# Shaping a minibinder against a MarR family regulator

The target is a MarR family transcriptional regulator from Actinomycetota, or possibly one domain of it. Its binding site is mostly helical, mixing small and hydrophobic side chains with polar and charged ones.

Target sequence: MIDSARTEVEQGLYQSRWERATPTQWAFMSAMAIDNDAPSSMAELVTRLGKERTTDLSVNRRDLIRSGHIYTPERGFVAVTVPGMADFIARQGE

The starting design is an 83-residue minibinder: NNVKKLSKEEIQEKIIQIAAENGLTFSEDTLKKYTRIAYIIYSLLFDDIVESSPSPEAAEIKLEKLLRSIGLSFVEKLEELEN

Structure prediction before any mutation:
């Protein structure tokens, strides 16, 4: 089944963001998708991405904040700026 | 010679195994969602892990650790919902 209105939203908003981010940045955001739209702790993201420490993610976190993909709702946490990103990311695996 | 890149189906099998080791079975819809997420993370990080690893053996260990970490995160989320 094809939903043209949903596809247009995904094309205009999420597809543009998908094309601009690096594979490592999208892996970061895909690990956030486990929490859906709720904030993700940096400690859990380190584990989900097979890294050793939070500083291993510092460059990707900084770049995603600068690009407006994520923000820090409180110390040690990140969240997506646009709701529904987790659903978009999950659909990319189809 | 080269590091084998797992298929989506092989990743799903590992997620099922990790859940079973922890006494859990995901519903069909949950397994489909978690498999998609794991496949994306694995696929996006595969080249970086292989290229940054000192050997194919080190890359394989890192990729296995990655999938186990993802699978255990899914188990933790499901256990939170069931309790």
């Amino acid at each position: 089944m094809i939903d043209s209105a949903r596809t247009e939203v995904e094309q205009g908003l999420y597809q543009s963001r998908w094309e601009r981010a690096t594979p490592t940045q999208w892996a970061f955001m895909s690990a956030m998708a486990i929490d859906n739209d709720a904030p993700s702790s940096m400690a859990e993201l380190v584990t989900r991405l097979g890294k050793e420490r939070t500083t291993d993610l510092s460059v990707n976190r900084r770049d995603l904040i600068r690009s407006g993909h994520i923000y820090t709702p409180e110390r040690g946490f990140v969240a997506v700026t646009v709701p529904g990103m987790a659903d978009f990311i999950a659909r990319q695996g189809e | 010679n080269n590091v084998k890149k797992l298929s989506k189906e092989e990743i799903q099998e590992k997620i099922i195994q990790i859940a079973a080791e922890n006494g859990l079975t995901f519903s069909e819809d949950t397994l489909k969602k978690y498999t998609r997420i794991a496949y994306i993370i694995y696929s996006l990080l595969f080249d970086d892990i292989v290229e940054s690893s000192p050997s194919p053996e080190a890359a394989e260990i890192k990729l296995e650790k990655l999938l186990r970490s993802i699978g255990l995160s899914f188990v933790e989320k499901l256990e939170e919902l069931e309790n």

The binder's second helix lies against the target around Pro23 to Asn36 and Ala90 to Glu94, and its third helix meets Ile34, Asp35 and Thr47 to Leu49. Every structure and outcome here is computed, and none has been measured.

Each variant changes the best design so far, called the incumbent, and its changes carry forward only if it ranks higher. All changes are to binder residues.

## 1. Position 69

What does an amide do in place of a serine on the third helix? With p.Ser69Asn, the binder is predicted to bind better. Ser69 only packs against target Thr47, whereas Asn69 also hydrogen-bonds to its backbone. The longer polar group probably accounts for the gain, which comes even though binder Lys77 loses its packing on target Ile34. This variant becomes the incumbent.

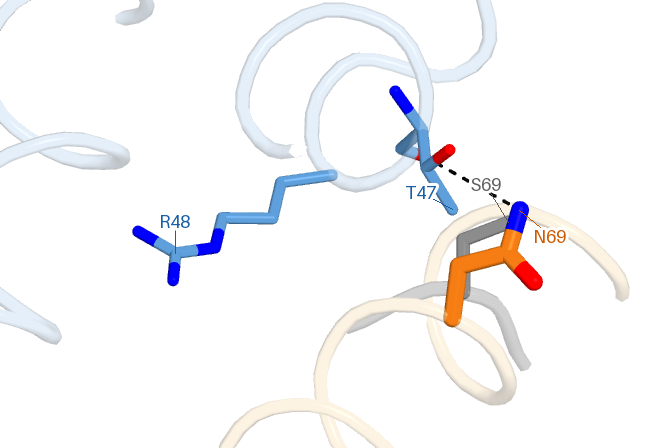
Close-up of p.Ser69Asn with target Thr47 and Arg48, showing the old side chain in gray, the new one in orange and target residues in blue. Here and below, any dashes link polar atoms that lie close in one sampled model; the discussion ignores those that don't recur across predictions.

## 2. Position 73

How does a long, positive side chain fare one turn along? Predicted affinity falls sharply with p.Ser73Arg. Ser73 packs against target Ile34 and Arg48 and hydrogen-bonds to the latter. The arginine variant has no reliable bound model, so the cause can only be inferred: crowding is plausible, as is repulsion from Arg48.

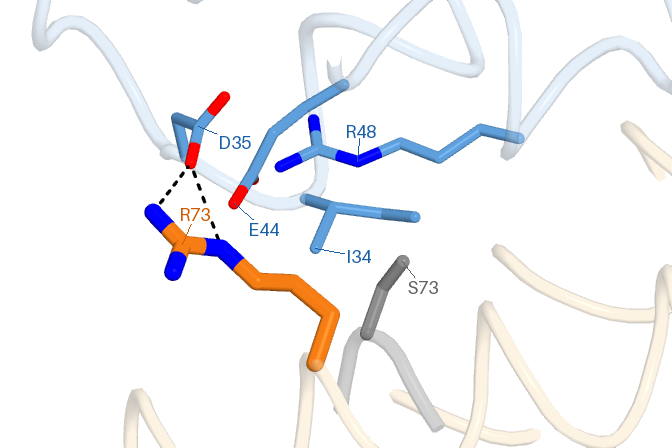
Close-up of p.Ser73Arg with target Ile34, Asp35, Glu44 and Arg48.

## 3. Position 70

Does it matter where this third-helix side chain branches? The change p.Ile70Leu is predicted to be harmless, though no help. Ile70 only grazes target Ile34 and Arg48. Leucine packs against Arg48, but binder Ser73 loses its hydrogen bond to that residue, and the effects may cancel. The incumbent keeps Ile70.

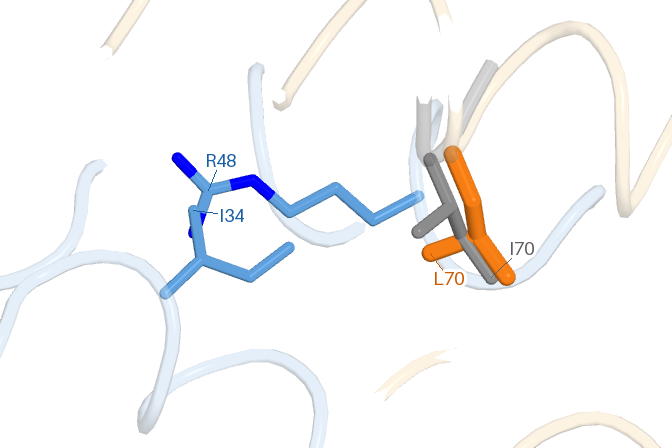
Close-up of p.Ile70Leu with target Ile34 and Arg48.

## 4. Position 77

What follows when a charge on the third helix gives way to a ring? The modelled interface deteriorates badly with p.Lys77Tyr. Lys77 packs against target Asp35 and forms a salt bridge with it. Tyrosine keeps the packing, extends it to target Asn36 and hydrogen-bonds there, but cannot pair charges. The salt bridge appears to be worth more than these additions.

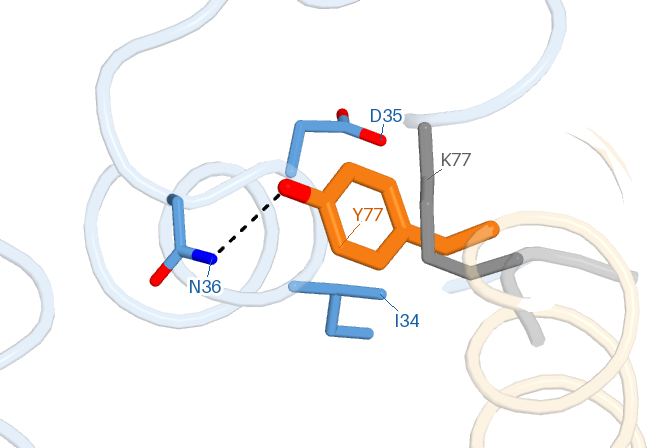
Close-up of p.Lys77Tyr with target Ile34, Asp35 and Asn36.

## 5. Position 33

And when a lysine on the second helix becomes aromatic? The variant carrying p.Lys33Phe ranks higher and takes over as incumbent. Lys33 hydrogen-bonds to target Asn36, while phenylalanine gives that up to pack on target Ala86 and Ala90. Alanines offer a low, nonpolar surface that a ring can cover, which may repay the lost bond. Unlike Lys77, this lysine has no salt bridge to lose.

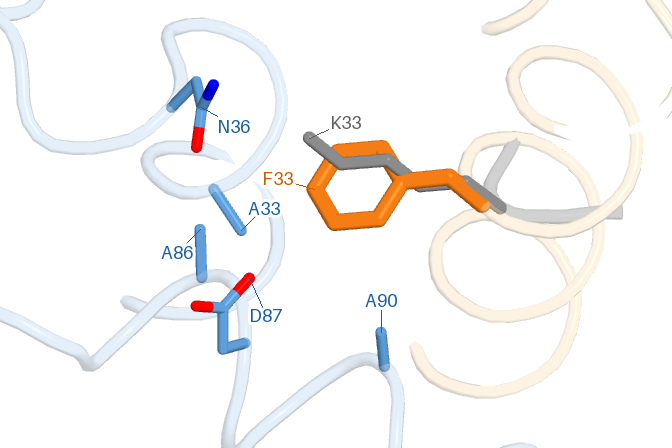
Close-up of p.Lys33Phe with target Ala33, Asn36, Ala86, Asp87 and Ala90.

## 6. Position 73

What is a serine's hydroxyl worth? Removing it with p.Ser73Ala is predicted to be harmful. Alanine packs against target Ile34 and Arg48 but cannot make the serine's hydrogen bond to Arg48. On the second helix, binder Ile37 gains contact with Ile34, while Tyr39 loses target Gly93 and Ile40 loses Gln92 and Gly93. Small size alone seems insufficient here.

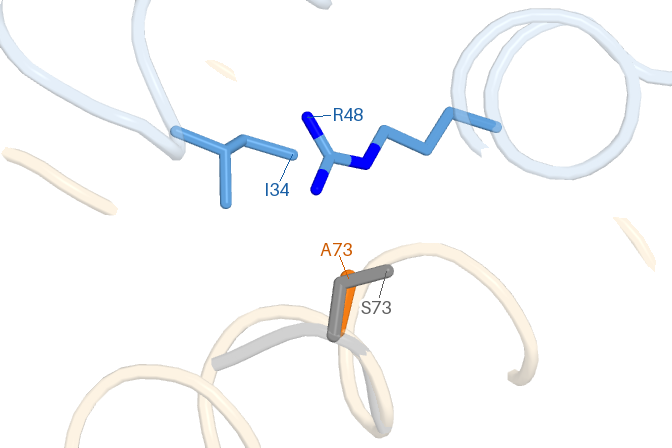
Close-up of p.Ser73Ala with target Ile34 and Arg48.

## 7. Positions 39 and 70

What comes of a smaller side chain on each of the main helices? Together, p.Tyr39His and p.Ile70Val rank far lower. Tyr39 rests on target Gly93, whereas histidine holds no lasting contact. Valine packs on target Arg48, which Ile70 only brushes. Binder Ile40 also loses Gly93, and Lys8 its hydrogen bond to the backbone of target Glu94. The losses cluster at the target's C-terminal end, but this pair cannot assign blame to either change.

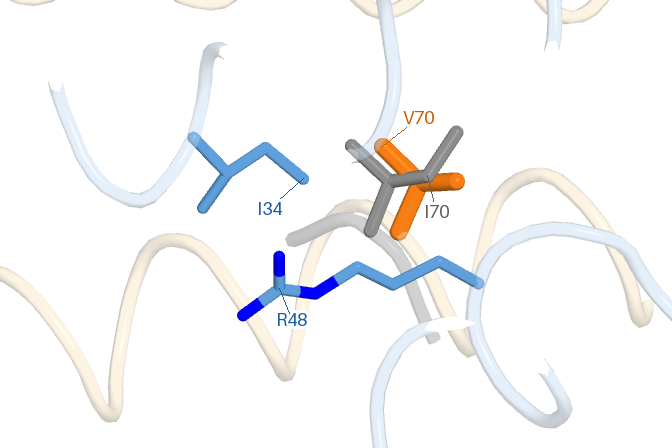
Close-up of p.Ile70Val with target Ile34 and Arg48.

## 8. Position 45

How does a ring compare with a leucine late in the second helix? The p.Leu45Tyr variant is predicted to bind much worse. Leu45 packs against target Ala27 and Leu49, an entirely nonpolar setting. With tyrosine, no trustworthy complex emerges. The rigid ring may be too large for the space, or its hydroxyl may lack a partner.

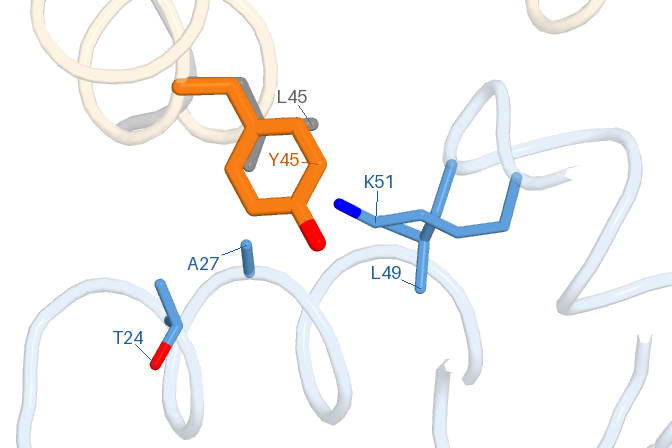
Close-up of p.Leu45Tyr with target Thr24, Ala27, Leu49 and Lys51.

## 9. Position 40

What does a polar side chain do midway along the second helix? With p.Ile40Gln, predicted affinity falls. Ile40 packs against target Ile89, Gln92 and Gly93, while glutamine merely skims Trp18, Ser30 and Ile89. Binder Lys8 also loses its hydrogen bonds to the backbone of target Gly93 and Glu94, and Arg36 its packing on Glu94. The isoleucine's hydrophobic bulk probably helps seat this end of the target.

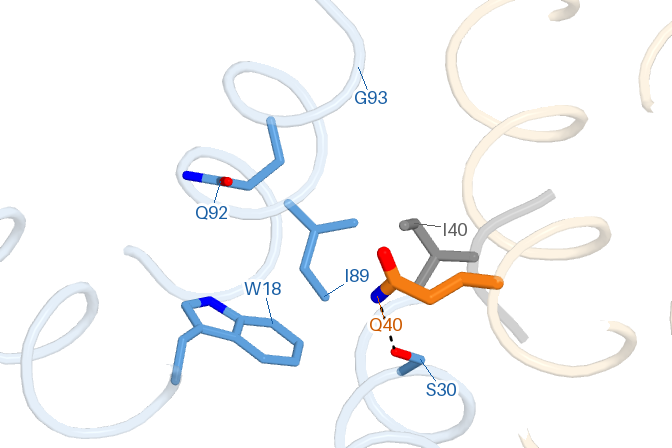
Close-up of p.Ile40Gln with target Trp18, Ser30, Ile89, Gln92 and Gly93.

## 10. Position 73

What if the hydroxyl here is carried on a ring? The change p.Ser73Tyr is predicted to be very harmful. In place of a serine that packs on target Ile34 and hydrogen-bonds to Arg48, tyrosine leaves the binder without a dependable placement. Since it is uncharged and fares as poorly as arginine, bulk is the likelier shared problem. Alanine's milder loss suggests that the position wants both small size and polarity.

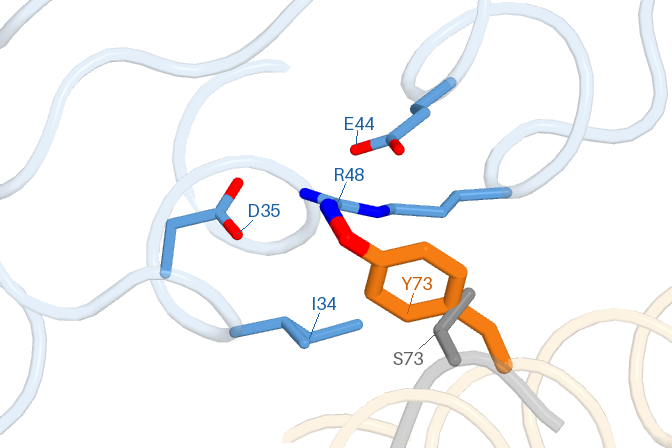
Close-up of p.Ser73Tyr with target Ile34, Asp35, Glu44 and Arg48.

## 11. Position 44

How does tyrosine fare at another leucine of the second helix? The modelled interface deteriorates with p.Leu44Tyr. Leu44 fits against target Pro23, Trp26 and Ala27, and tyrosine keeps Pro23 and Trp26 but loses Ala27. Binder Lys8 loses its hydrogen bonds to the target backbone, although Ile37 gains target Ile34. A flat ring seems to match this hydrophobic patch less well than a branched chain.

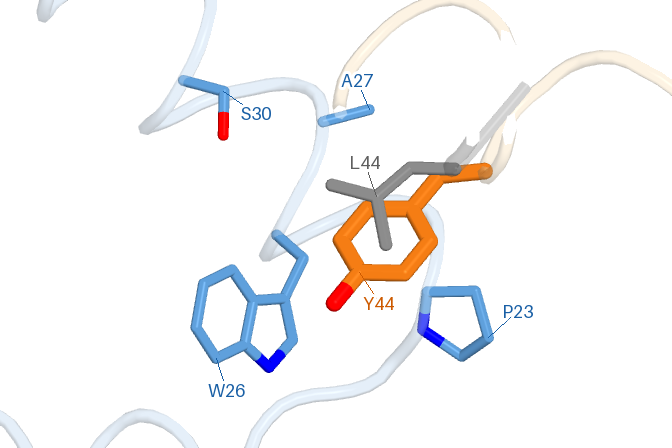
Close-up of p.Leu44Tyr with target Pro23, Trp26, Ala27 and Ser30.

## 12. Position 41

Does a single carbon make a difference on the second helix? The variant with p.Ile41Val ranks lower. Both isoleucine and valine pack against target Ser30, and nothing else shifts, so the contacts do not explain the result. The shorter side chain may simply fill the space less snugly.

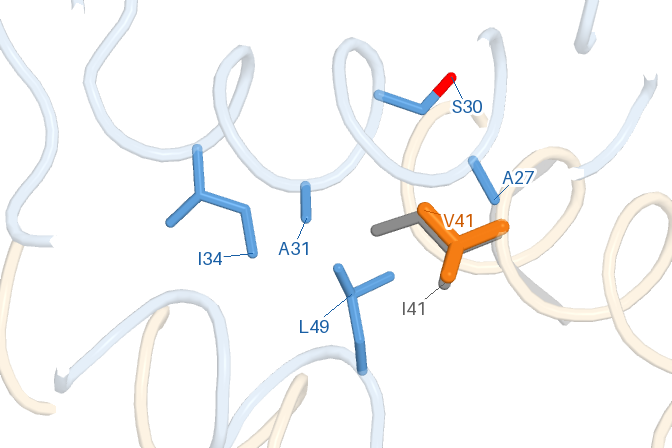
Close-up of p.Ile41Val with target Ala27, Ser30, Ala31, Ile34 and Leu49.

## 13. Positions 33 and 41

What happens with leucine at both of these second-helix positions? Predicted affinity falls steeply when p.Phe33Leu is combined with p.Ile41Leu. Leu33 keeps the ring's contact with target Ala90 but loses Ala86. Leu41 adds target Ala27 and Ala31 to Ser30, and binder Asp48 gains a salt bridge with target Lys51. However, binder Lys8 and Tyr39 both lose their hold on the target's C-terminal end. New contacts do not guarantee a better fit, and neither change can be singled out.

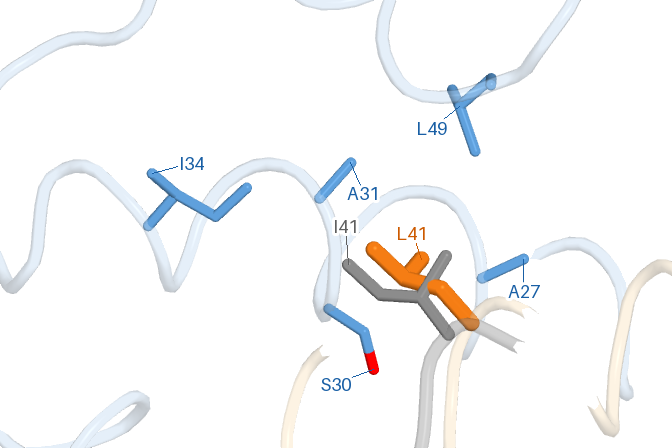
Close-up of p.Ile41Leu with target Ala27, Ser30, Ala31, Ile34 and Leu49.

## 14. Position 39

What does an aliphatic side chain do in place of this tyrosine? On its own, p.Tyr39Leu ranks far lower. Leucine, like histidine earlier, fails to keep the tyrosine's contact with target Gly93. Binder Lys8 loses its backbone hydrogen bonds, and Arg36 shifts its packing from target Glu94 toward Ile89 and Gln92. Glycine has no side chain to offer, so a long, flat ring may be needed to reach it.

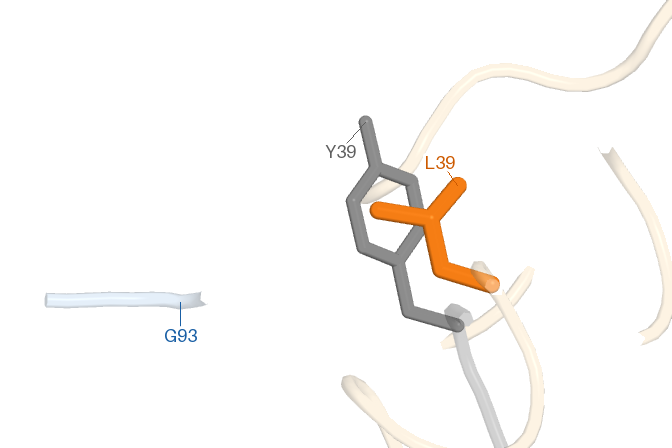
Close-up of p.Tyr39Leu with target Gly93.

## 15. Positions 8 and 37

How does the binder respond to new basic side chains on its first and second helices? With p.Lys8Arg and p.Ile37Lys, it is predicted to bind far worse. In the incumbent, Lys8 hydrogen-bonds to the backbone of target Gly93 and Glu94, and Ile37 packs on target Ala33. The variant cannot be placed on the target with any certainty. Burying a charge against alanine could be costly, but the arginine may also be responsible.

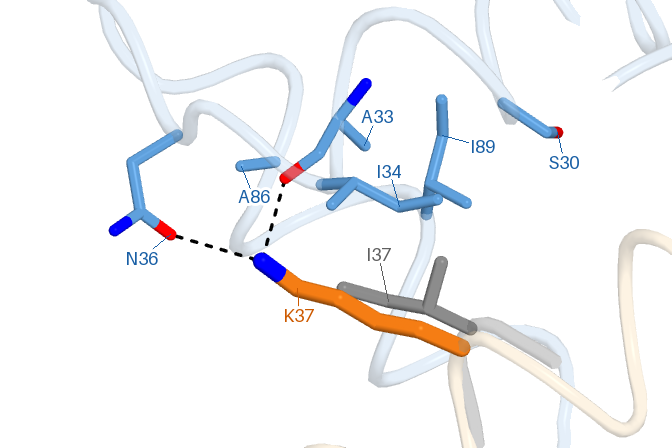
Close-up of p.Ile37Lys with target Ser30, Ala33, Ile34, Asn36, Ala86 and Ile89.

## 16. Position 66

What does an acid do in place of a third-helix leucine? The change p.Leu66Asp is predicted to be harmful. Leu66 packs against target Leu49, whereas aspartate makes only glancing contact with Gly50. Binder Asn69 also loses its hydrogen bond to the backbone of target Thr47. A short, charged group is probably a poor substitute in a leucine-to-leucine contact.

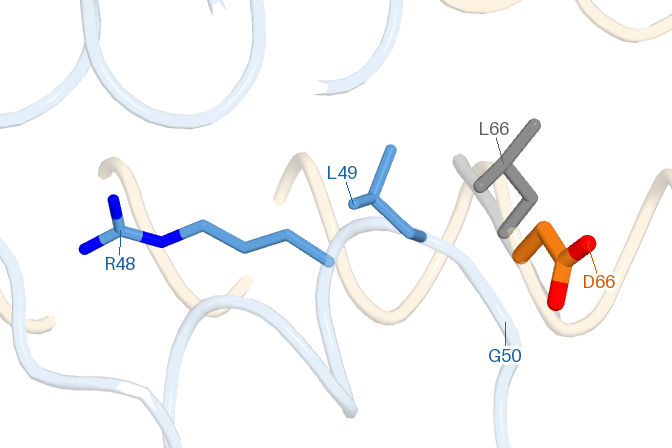
Close-up of p.Leu66Asp with target Arg48, Leu49 and Gly50.

## 17. Positions 33 and 76

What comes of a more polar ring on the second helix and a reversed charge on the third? With p.Phe33His and p.Glu76Lys, the modelled interface improves, and both pass into the new incumbent. Glu76 sits close to the like-charged target Glu44, and lysine turns that into a salt bridge. Binder Lys77 is also no longer close to target Arg48. His33 only brushes target Ala86 and Ala90, where phenylalanine packs. The charge reversal is an appealing explanation, but no variant tests it alone.

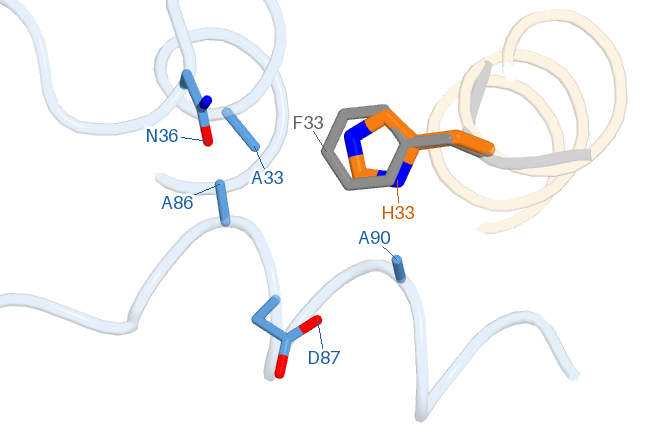
Close-up of p.Phe33His with target Ala33, Asn36, Ala86, Asp87 and Ala90.

## 18. Position 36

What happens when a second-helix arginine shrinks to serine? Predicted affinity holds about level with p.Arg36Ser. Serine still packs on target Ala90 and Gly93 but loses the arginine's packing and salt bridge with Glu94. Binder Ile37 gains Ala90, and Lys77 again approaches target Arg48. A salt bridge to the target's last residue, which is likely mobile, may count for little. Arg36 stays in the incumbent.

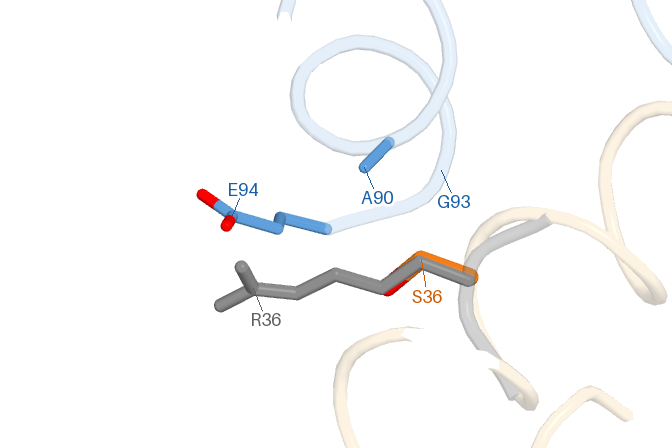
Close-up of p.Arg36Ser with target Ala90, Gly93 and Glu94.

## 19. Position 74

How does a branched chain compare with a ring on the third helix? The change p.Phe74Ile is predicted to be helpful and is kept. Both side chains pack against target Ile34, so the visible gains lie elsewhere. Binder His33 now hydrogen-bonds to target Asn36, and binder Tyr34 packs on target Ile34 and hydrogen-bonds to its backbone. The smaller side chain may let the second helix settle closer.

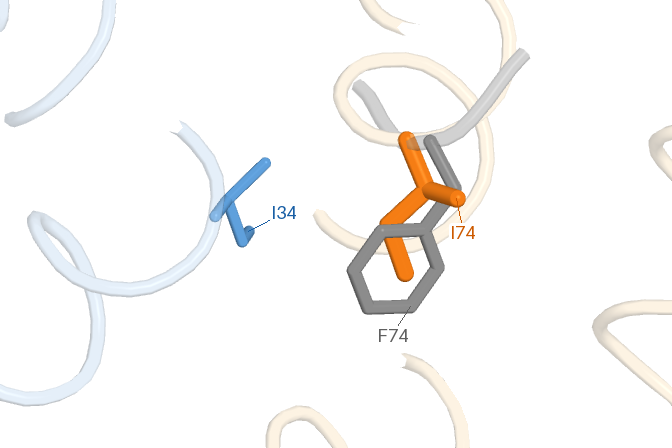
Close-up of p.Phe74Ile with target Ile34.

## The final design

The best design overall differs from the start by p.Lys33His, p.Ser69Asn, p.Phe74Ile and p.Glu76Lys. It ranks far higher than the starting design, and its interface is predicted with confidence.

Final sequence: NNVKKLSKEEIQEKIIQIAAENGLTFSEDTLKHYTRIAYIIYSLLFDDIVESSPSPEAAEIKLEKLLRNIGLSIVKKLEELEN

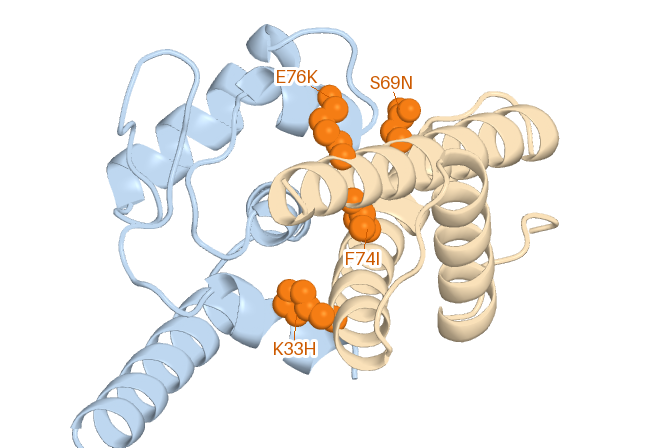
The whole final complex, with the target in pale blue, the binder in pale orange and side chains that differ from the start as orange spheres.

## What this target wants from a binder

The predictions favor a hydrophobic core of branched side chains. Binder Ile40 meets target Ile89, Gln92 and Gly93, Ile41 meets Ser30 and Ala31, and Leu44 covers Pro23, Trp26 and Ala27. Leu45 and Leu66 rest on target Leu49, and isoleucine is preferred to phenylalanine at 74, against target Ile34. Tyrosine at 39 is favored over target Gly93.

Around this core, they favor well-matched polar groups: a small hydroxyl at 73 beside target Arg48, lysine at 77 for target Asp35, and asparagine at 69 against target Thr47, although its hydrogen bond is absent from the final model. Lysine at 76 complements target Glu44, with support only from a paired change. Position 33 accepts a ring, either phenylalanine on target Ala86 and Ala90 or histidine bonding to Asn36. Binder Lys8 and Tyr34 add hydrogen bonds to the target backbone, while positions 36 and 70 show some tolerance.

The models argue against bulk at 73, tyrosine at 44, 45 or 77, polar replacements at 40 or 66, and shorter side chains at 39 or 41.